# Nanobody edits against a Streptomyces alpha-amylase inhibitor

The surface this nanobody covers on the Streptomyces alpha-amylase inhibitor is made mostly of beta strands, with aromatic and aliphatic side chains lying among polar and charged ones. All structures and outcomes here are computed, and none has been checked by experiment.

Target sequence: MRRFMRSTIVVSVAALAVAASGSAQAESQDDAGSRLAAPDCVTFSADWRYTFVTNDCSDTLTVKVVYRDGTDVPCRLAPPKALITFPGYGTSGNEVLGVDVC

Starting nanobody: QVQLVESGGGSAQPGGSLRLSCAVSGSTSDIVAHGWFRQAPGKQRELVARIIVPNGKINYADSVKGRFTISRDNGWNTVYLQSNSLKPEDSAVYYCNVQTAEGYDLDLDQYWGQGTQVTVSS

Backbone model:
């Protein structure tokens, strides 16, 4: 009776292999500049001076704003329900495209 | 430089309503957000509602959406929280909050009121 129960445990290992292969294929696409877009619970609003970012997710995230002109900004920590700021789009025709997870 | 005074707290029955007010005075030109937070005994302070001044965007906690409404007067001297369909879990000390940005600083300063107690009977 007990010896047959141990064979069932071996079946559990096979389930892990299936889950791993599915996830790996979804994430293995060639995208050298792959963006890690923030979840939909992260929102932003921008003007020329500031980009206001709120984290309405339950987890602390590290995020940054993405600009059309490629301006690079440091990642900032955003705890749940935090309001943080990044530079706005300025006066030279730039645009805020979104928020990425770092 | 910013002073905040809450009022309108008190007791309510379940399903009742309260309107909280926050009088704002002092140097108000740098304010970028007005908000309400709350803290129940043994819990962390949590956001209830926030208005972002430059564009009027409003954030609500999920637990209050559809029941609570944040608003302000035309002069930004008073911020309100209309709290409808009150539940016992809404019992807390409610704090008015203001966030300010000076110049082009990206770090926001925060100012807090003294708090007003809201108690909803169970």
């Amino acid at each position: 009776m007990r010896r047959f129960m141990r064979s069932t445990i071996v079946v559990s290992v096979a389930a892990l292999a299936v889950a791993a292969s599915g996830s790996a294929q979804a994430e293995s696409q060639d995208d050298a500049g792959s963006r890690l877009a923030a979840p939909d619970c992260v929102t932003f609003s921008a003007d020329w001076r500031y980009t206001f970012v709120t984290n309405d997710c339950s987890d602390t995230l590290t995020v940054k704003v993405v600009y059309r002109d490629g301006t690079d900004v440091p990642c900032r920590l955003a705890p749940p329900k935090a309001l943080i700021t990044f530079p706005g789009y300025g006066t030279s025709g730039n645009e805020v495209l979104g928020v990425d997870v770092c | 430089q910013v002073q905040l005074v809450e009022s309108g707290g008190g007791s309510a029955q379940p399903g009742g309503s309260l309107r909280l007010s926050c009088a704002v005075s002092g140097s108000t030109s740098d304010i970028v957000a007005h908000g309400w937070f709350r803290q129940a005994p043994g819990k962390q302070r949590e956001l209830v509602a926030r208005i972002i001044v430059p564009n009027g965007k409003i954030n609500y906690a999920d637990s209050v959406k559809g029941r609570f409404t944040i608003s302000r007067d035309n002069g930004w001297n008073t911020v309100y929280l209309q709290s409808n369909s009150l539940k016992p879990e809404d019992s807390a000390v409610y704090y008015c909050n203001v966030q300010t940005a000076e110049g082009y600083d990206l770090d926001l300063d925060q100012y807090w009121g003294q708090g007003t107690q809201v108690t909803v009977s169970s």

Residues are numbered sequentially along each chain, with no antibody numbering scheme. Edits are always to the binder, and each round is compared with the parent sequence, the best design up to that point.

## CDR1 and CDR3

What does H34Y do in CDR1, where the histidine has no steady contact with the target? Computed binding stays about level, and the edit is dropped. The tyrosine does not reach the target either, and a few contacts rearrange around CDR2 without net benefit.

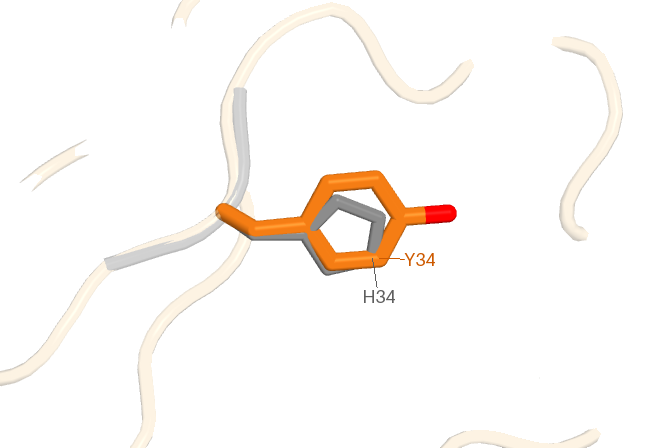
H34Y with the old binder overlaid on the new pose, the old side chain gray and the new one orange; target residues, blue in close-ups, are too distant to be drawn here. Each close-up shows one of several predicted models, with close polar atoms joined by dashes; the text follows the consensus of the predictions, so the two can differ.

How does L106F fare in CDR3, where the leucine packs on target Tyr50, Phe86 and Pro87 and makes a backbone hydrogen bond to Thr85? Expected affinity hardly changes, so leucine stays. The phenylalanine keeps those contacts and also packs on Thr85 in a shifted pose. This largely nonpolar patch seems to accept either side chain.

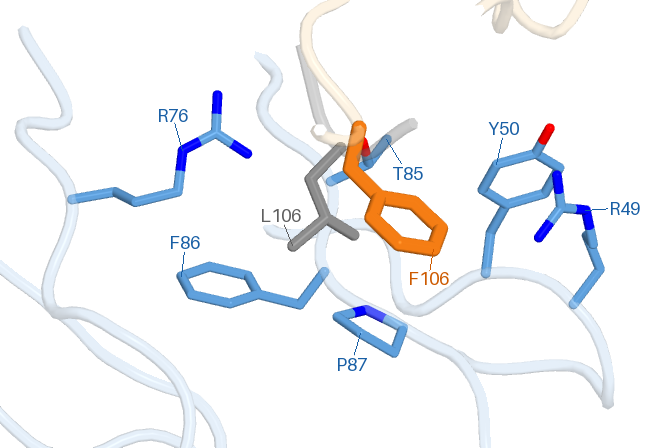
L106F near target Tyr50, Thr85, Phe86 and Pro87, with the old binder overlaid on the new pose.

## Around target Ser45 and Thr43

What comes of combining N55D, I58T and A101V? In CDR2, Asn55 hydrogen bonds to target Ser45 and Ile58 has no steady contact, while Ala101 in CDR3 packs on target Tyr50. The combination is predicted to boost binding and becomes the parent sequence.

Asp55 keeps the hydrogen bond and now packs on Ser45, Thr58 makes no steady contact, and Val101 spans target Tyr50 and Phe52. Binder Lys57 moves its hydrogen bond from target Thr43 to the Phe44 backbone. Salt bridges form from binder Asp62 to target Lys81 and from binder Lys65 to target Asp56, while one from binder Asp107 to target Arg76 is lost. Fuller packing on the aromatic rings may help, but no single edit can be credited.

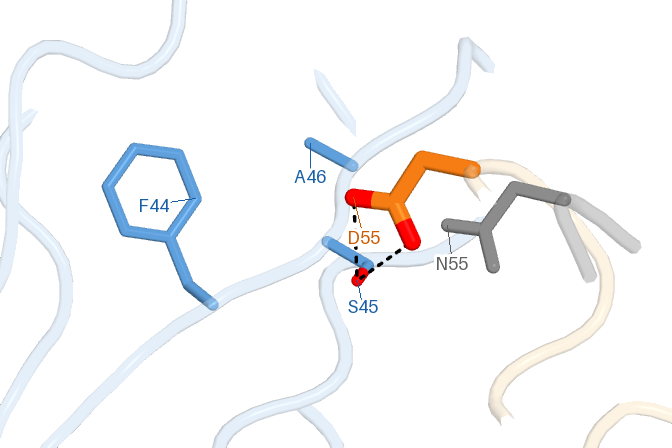
N55D beside target Phe44, Ser45 and Ala46.

What happens when K57L replaces the lysine bonded to the target's Phe44 backbone? The variant is expected to bind about as well and is set aside. Leucine packs on target Thr43, which may compensate for the lost hydrogen bond.

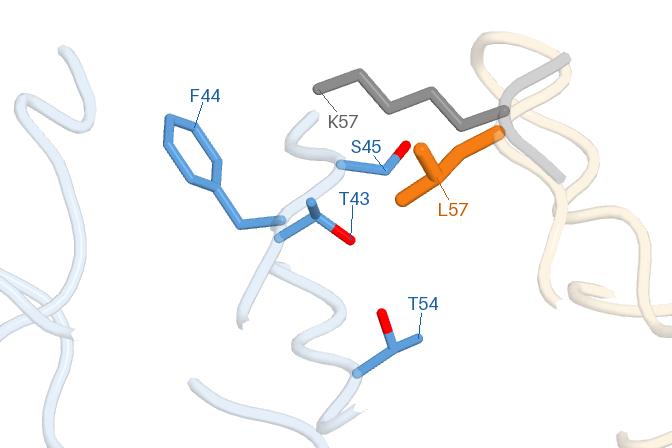
K57L near target Thr43, Phe44, Ser45 and Thr54.

## CDR3 and the loops beside it

How does L108W affect CDR3, where the leucine rests on target Leu83 and Thr85? Computed binding goes down sharply, and the edit is rejected. No reliable pose emerges, so the tryptophan's contacts cannot be described. Its large ring may not fit the space that leucine occupies.

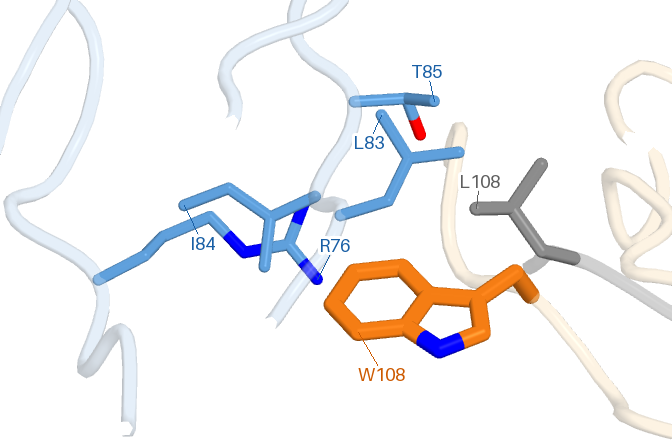
L108W with target Arg76, Leu83, Ile84 and Thr85.

What about Y104E, at a CDR3 tyrosine with no steady target contact? This edit is expected to enhance affinity and is carried forward. The glutamate has no steady contact either, and binder Leu108 stops packing on target Thr85, so the contacts do not explain the gain.

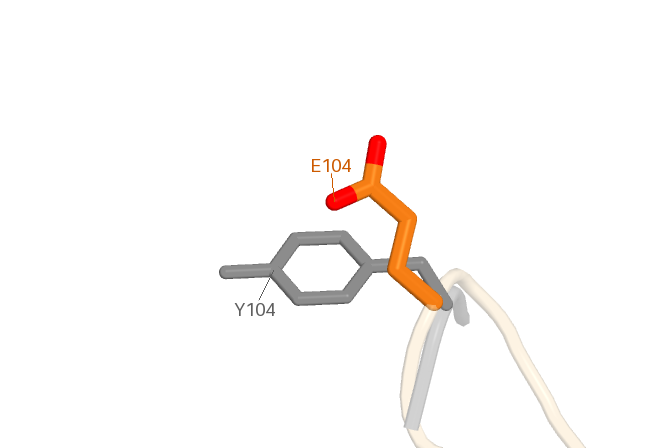
Y104E, with no target residue near enough to be drawn.

What follows from P54A, which replaces a CDR2 proline lying against target Phe52? The variant is expected to be a stronger binder and becomes the parent sequence. Alanine only grazes target Asp47, and binder Leu106 loses its backbone hydrogen bond to target Thr85. With no substantial contact gained, one possibility is that the loop sits better without proline's rigid ring.

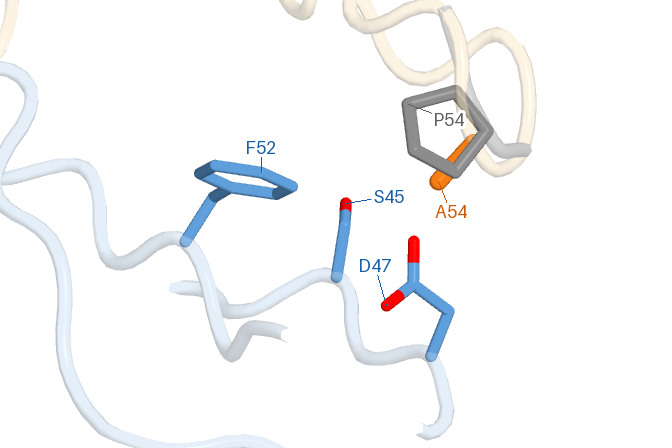
P54A among target Ser45, Asp47 and Phe52.

## Around target Phe52 and Leu83

What is the effect of A33I in CDR1, where the alanine just brushes target Leu83? It is predicted to diminish binding greatly, so alanine stays. Isoleucine packs on target Phe52 and Leu83, but the pose shifts. Despite some new contacts elsewhere, binder Arg50 and Tyr60 lose their hydrogen bonds to target Lys81, and binder Ile52 leaves Leu83 for Phe52. The added bulk probably pushes the binder out of its seat.

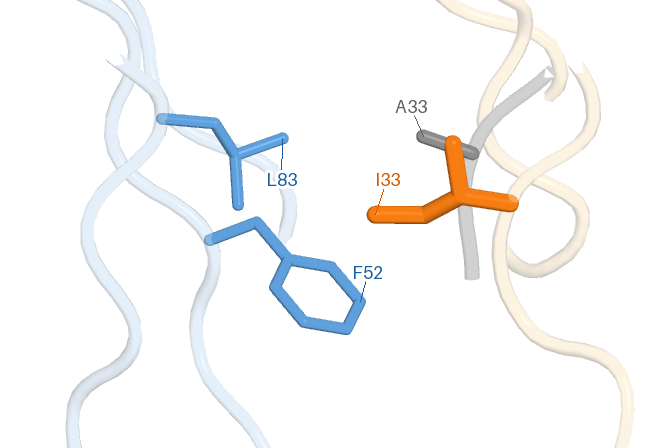
A33I beside target Phe52 and Leu83.

How do S29F, V101I and E102D fare together? Binder Ser29 has no steady contact, Val101 packs on target Tyr50 and Phe52, and Glu102 grazes Tyr50. Computed binding is essentially unchanged, and the edits are not kept. Phe29 stays off the target, Asp102 still grazes Tyr50, and Ile101 trades Phe52 for Thr85. Either branched side chain appears workable at position 101.

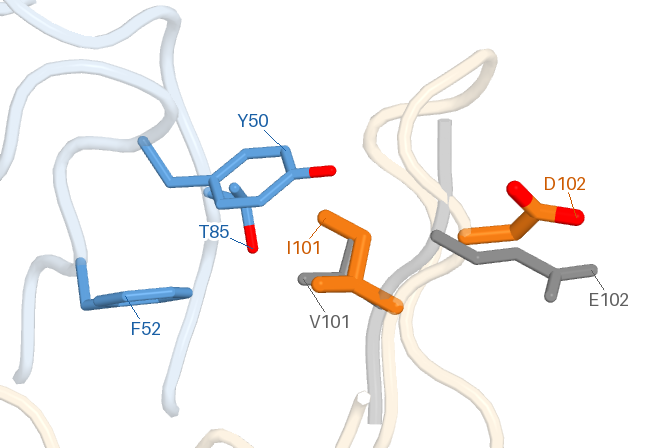
V101I and E102D near target Tyr50, Phe52 and Thr85.

What results from A33V, R50S and N59S? Binder Ala33 brushes target Leu83, Arg50 packs on Leu83 and hydrogen bonds to the Lys81 backbone, and Asn59 both packs on and hydrogen bonds to target Thr54. The set is expected to reduce affinity severely and is discarded.

In a shifted pose, Val33 packs on Leu83, Ser50 has no steady contact, and Ser59 bonds to target Asp56. Losing the arginine's reach and crowding position 33 are both plausible causes, which this round cannot separate.

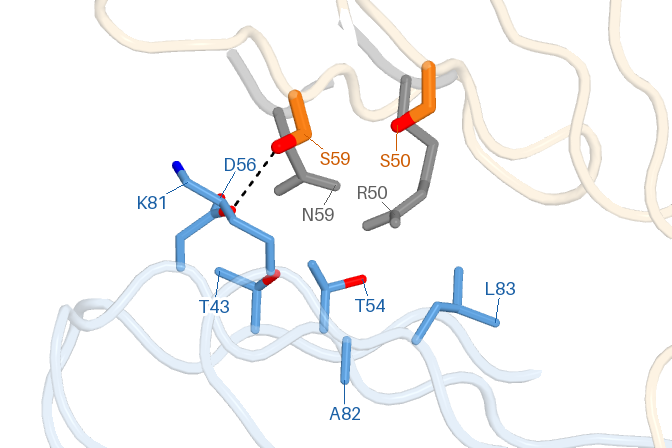
N59S and R50S with target Thr54, Asp56, Lys81 and Leu83.

## The loops facing target Asp47 and Tyr50

What do A54P, E102D and D105S do as a group? Binder Ala54 and Glu102 lightly touch target Asp47 and Tyr50, respectively, and Asp105 has no steady contact. The result is expected to be a weaker binder, so the parent sequence stands.

Pro54 returns to target Phe52, Asp102 loses touch with Tyr50, and Ser105 grazes it. Binder Leu106 regains its backbone bond to target Thr85, and Leu108 packs there again. Proline is a reasonable suspect, since removing it helped earlier, though the other edits may contribute.

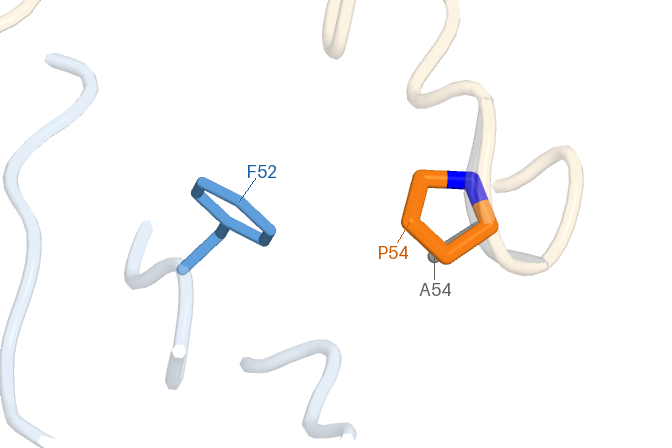
A54P beside target Phe52, with the old binder overlaid on the new pose.

How does A54V change things for that same alanine at the edge of target Asp47? Computed binding goes up, and the edit joins the parent sequence. Valine packs on target Ser45 and Asp47. It probably covers more of this surface than alanine while still avoiding proline's backbone constraint.

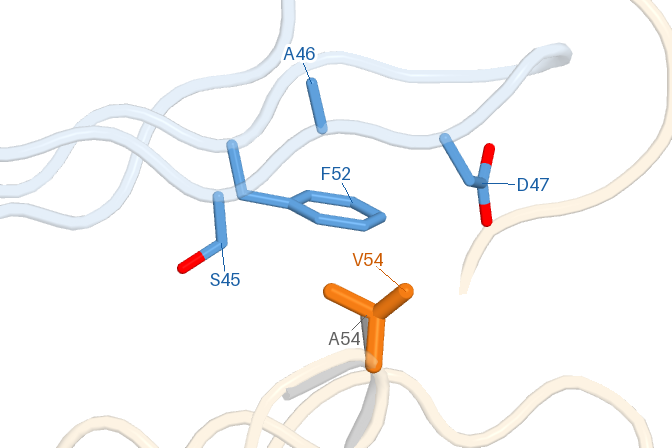
A54V with target Ser45, Ala46, Asp47 and Phe52, the old binder overlaid on the new pose.

## CDR1 and the residues facing target Thr54 and Thr85

What does D30N do to a CDR1 aspartate with no steady target contact? No real change in affinity is predicted, and the edit is dropped. Asparagine also stays off the target, so the charge here seems to matter little.

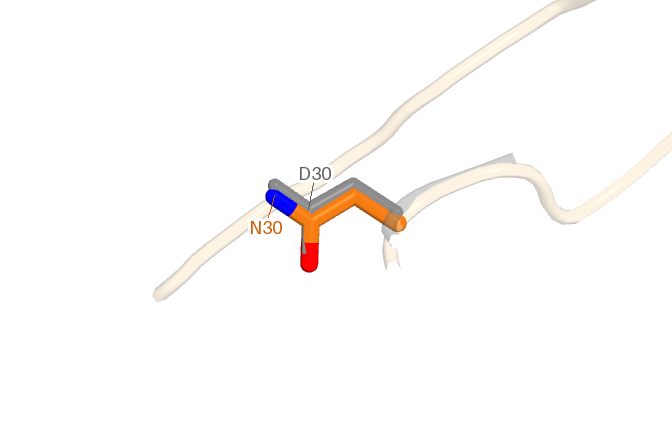
D30N, with no target residue close enough to be drawn.

How do N59Q, L106F and D107Q combine? Binder Asn59 bonds to and packs on target Thr54, Leu106 lies against target Tyr50, Thr85, Phe86 and Pro87, and Asp107 has no steady contact. Computed binding holds about even, and none of the edits is retained.

The pose shifts, and Gln59 hydrogen bonds to target Asp56 and the Asn55 backbone while packing on Lys81. Phe106 covers the same patch as leucine, Gln107 skims target Arg76, and binder Val54 reaches target Phe52. These contacts seem to amount to an even trade.

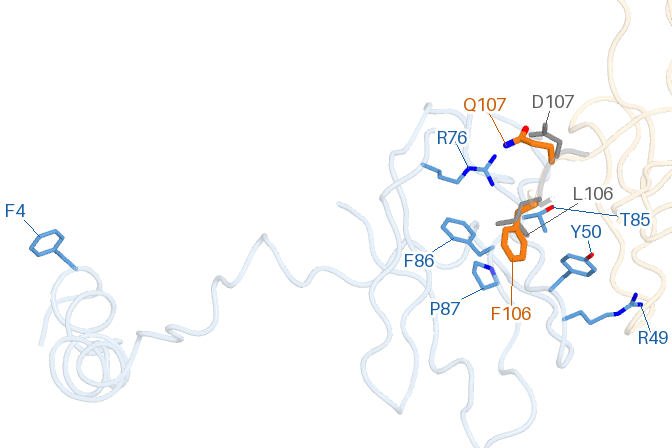
L106F and D107Q near target Tyr50, Arg76, Thr85, Phe86 and Pro87.

What happens with L108D, where the leucine now packs only on target Leu83? It is predicted to diminish binding heavily and is rejected. Aspartate merely skims target Arg76 and Thr85, and the pose shifts. A few contacts form elsewhere, but binder Asp62 loses its salt bridge to target Lys81, Val101 leaves Phe52, and Gly103 loses its backbone bond to Tyr50. A short, charged side chain is probably a poor partner for nonpolar Leu83. Together with the tryptophan result, this suggests that both size and chemistry matter here.

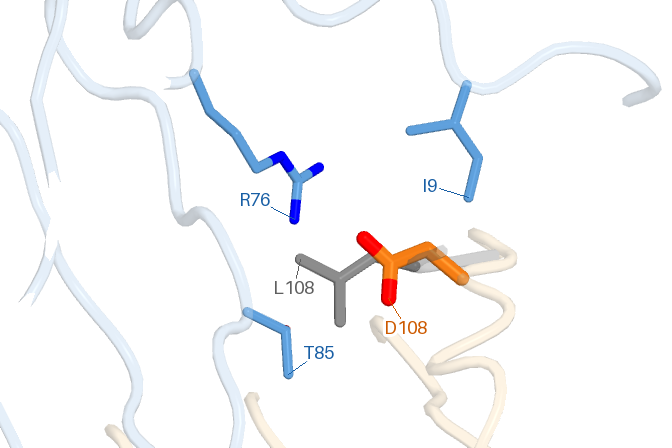
L108D near target Arg76 and Thr85, with the old binder overlaid on the new pose.

What does S29F do alone, at a serine with no steady target contact? Expected affinity stays much the same, and serine remains. The ring finds no lasting partner on the target, which likely explains the lack of effect.

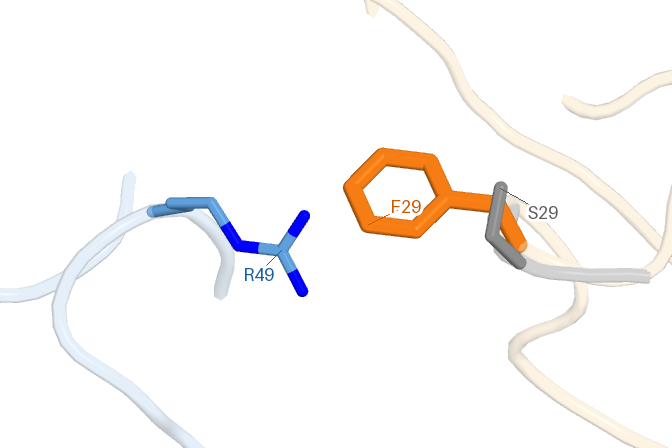
S29F with target Arg49.

## The strand carrying target Lys81 and Leu83

What comes of R50Q, L108P and D109E? Binder Arg50 bonds to the target's Lys81 backbone and, like Leu108, packs on Leu83, while Asp109 has no steady contact. The variant is expected to be a far weaker binder and is not kept.

It adopts a different pose, in which Gln50 packs on Leu83 and bonds to its backbone. Pro108 only brushes target Pro74 and Arg76, and Glu109 grazes Arg76. The loss fits the earlier replacements of Leu108, but cannot be assigned to one edit.

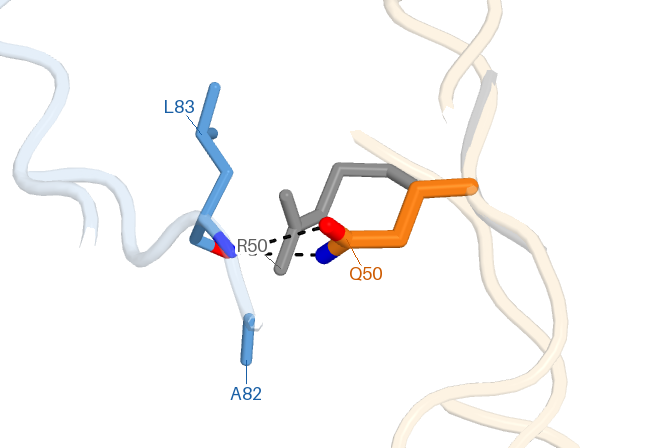
R50Q beside target Ala82 and Leu83, with the old binder overlaid on the new pose.

## What this target wants from a binder

The best design overall carries P54V (by way of alanine), N55D, I58T, A101V and Y104E. It is predicted to bind far more strongly than the starting nanobody, with a confidently modelled interface.

Best design: QVQLVESGGGSAQPGGSLRLSCAVSGSTSDIVAHGWFRQAPGKQRELVARIIVVDGKTNYADSVKGRFTISRDNGWNTVYLQSNSLKPEDSAVYYCNVQTVEGEDLDLDQYWGQGTQVTVSS

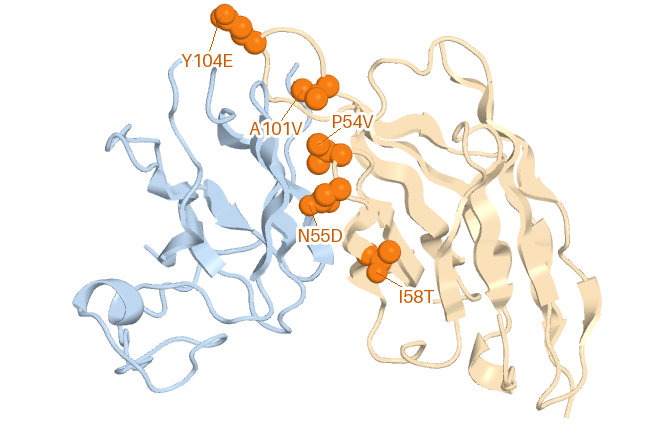
The whole final complex, with the target pale blue, the binder pale orange and the side chains that differ from the start as orange spheres.

The predictions favor medium-sized nonpolar side chains over the target's hydrophobic surface. Binder Leu108 and Ile52 cover target Leu83, Val32 rests on Phe52, and Val101 spans Tyr50 and Phe52. Leucine or phenylalanine at binder position 106 suits the patch formed by target Tyr50, Thr85, Phe86 and Pro87. At binder position 54, valine against target Ser45 and Asp47 does better than alanine, and alanine better than proline.

Polar contacts surround this packing. Binder Arg50 and Tyr60 bond to target Lys81, Asp55 to Ser45, Asn59 to Thr54, and Gly103 to Tyr50. Binder Asp62 and Lys65 form salt bridges with target Lys81 and Asp56, respectively. Glutamate is favored over tyrosine at binder position 104 for reasons the contacts leave open, while positions 29, 30, 34 and 57 tolerate the edits tried.

The predictions argue against enlarging binder Ala33 or replacing Leu108 with a bulky or charged residue. They also favor keeping Arg50, although it was only ever changed alongside other residues. On this surface, an added contact seems to be worth little if it displaces the binder from target Lys81 and Leu83.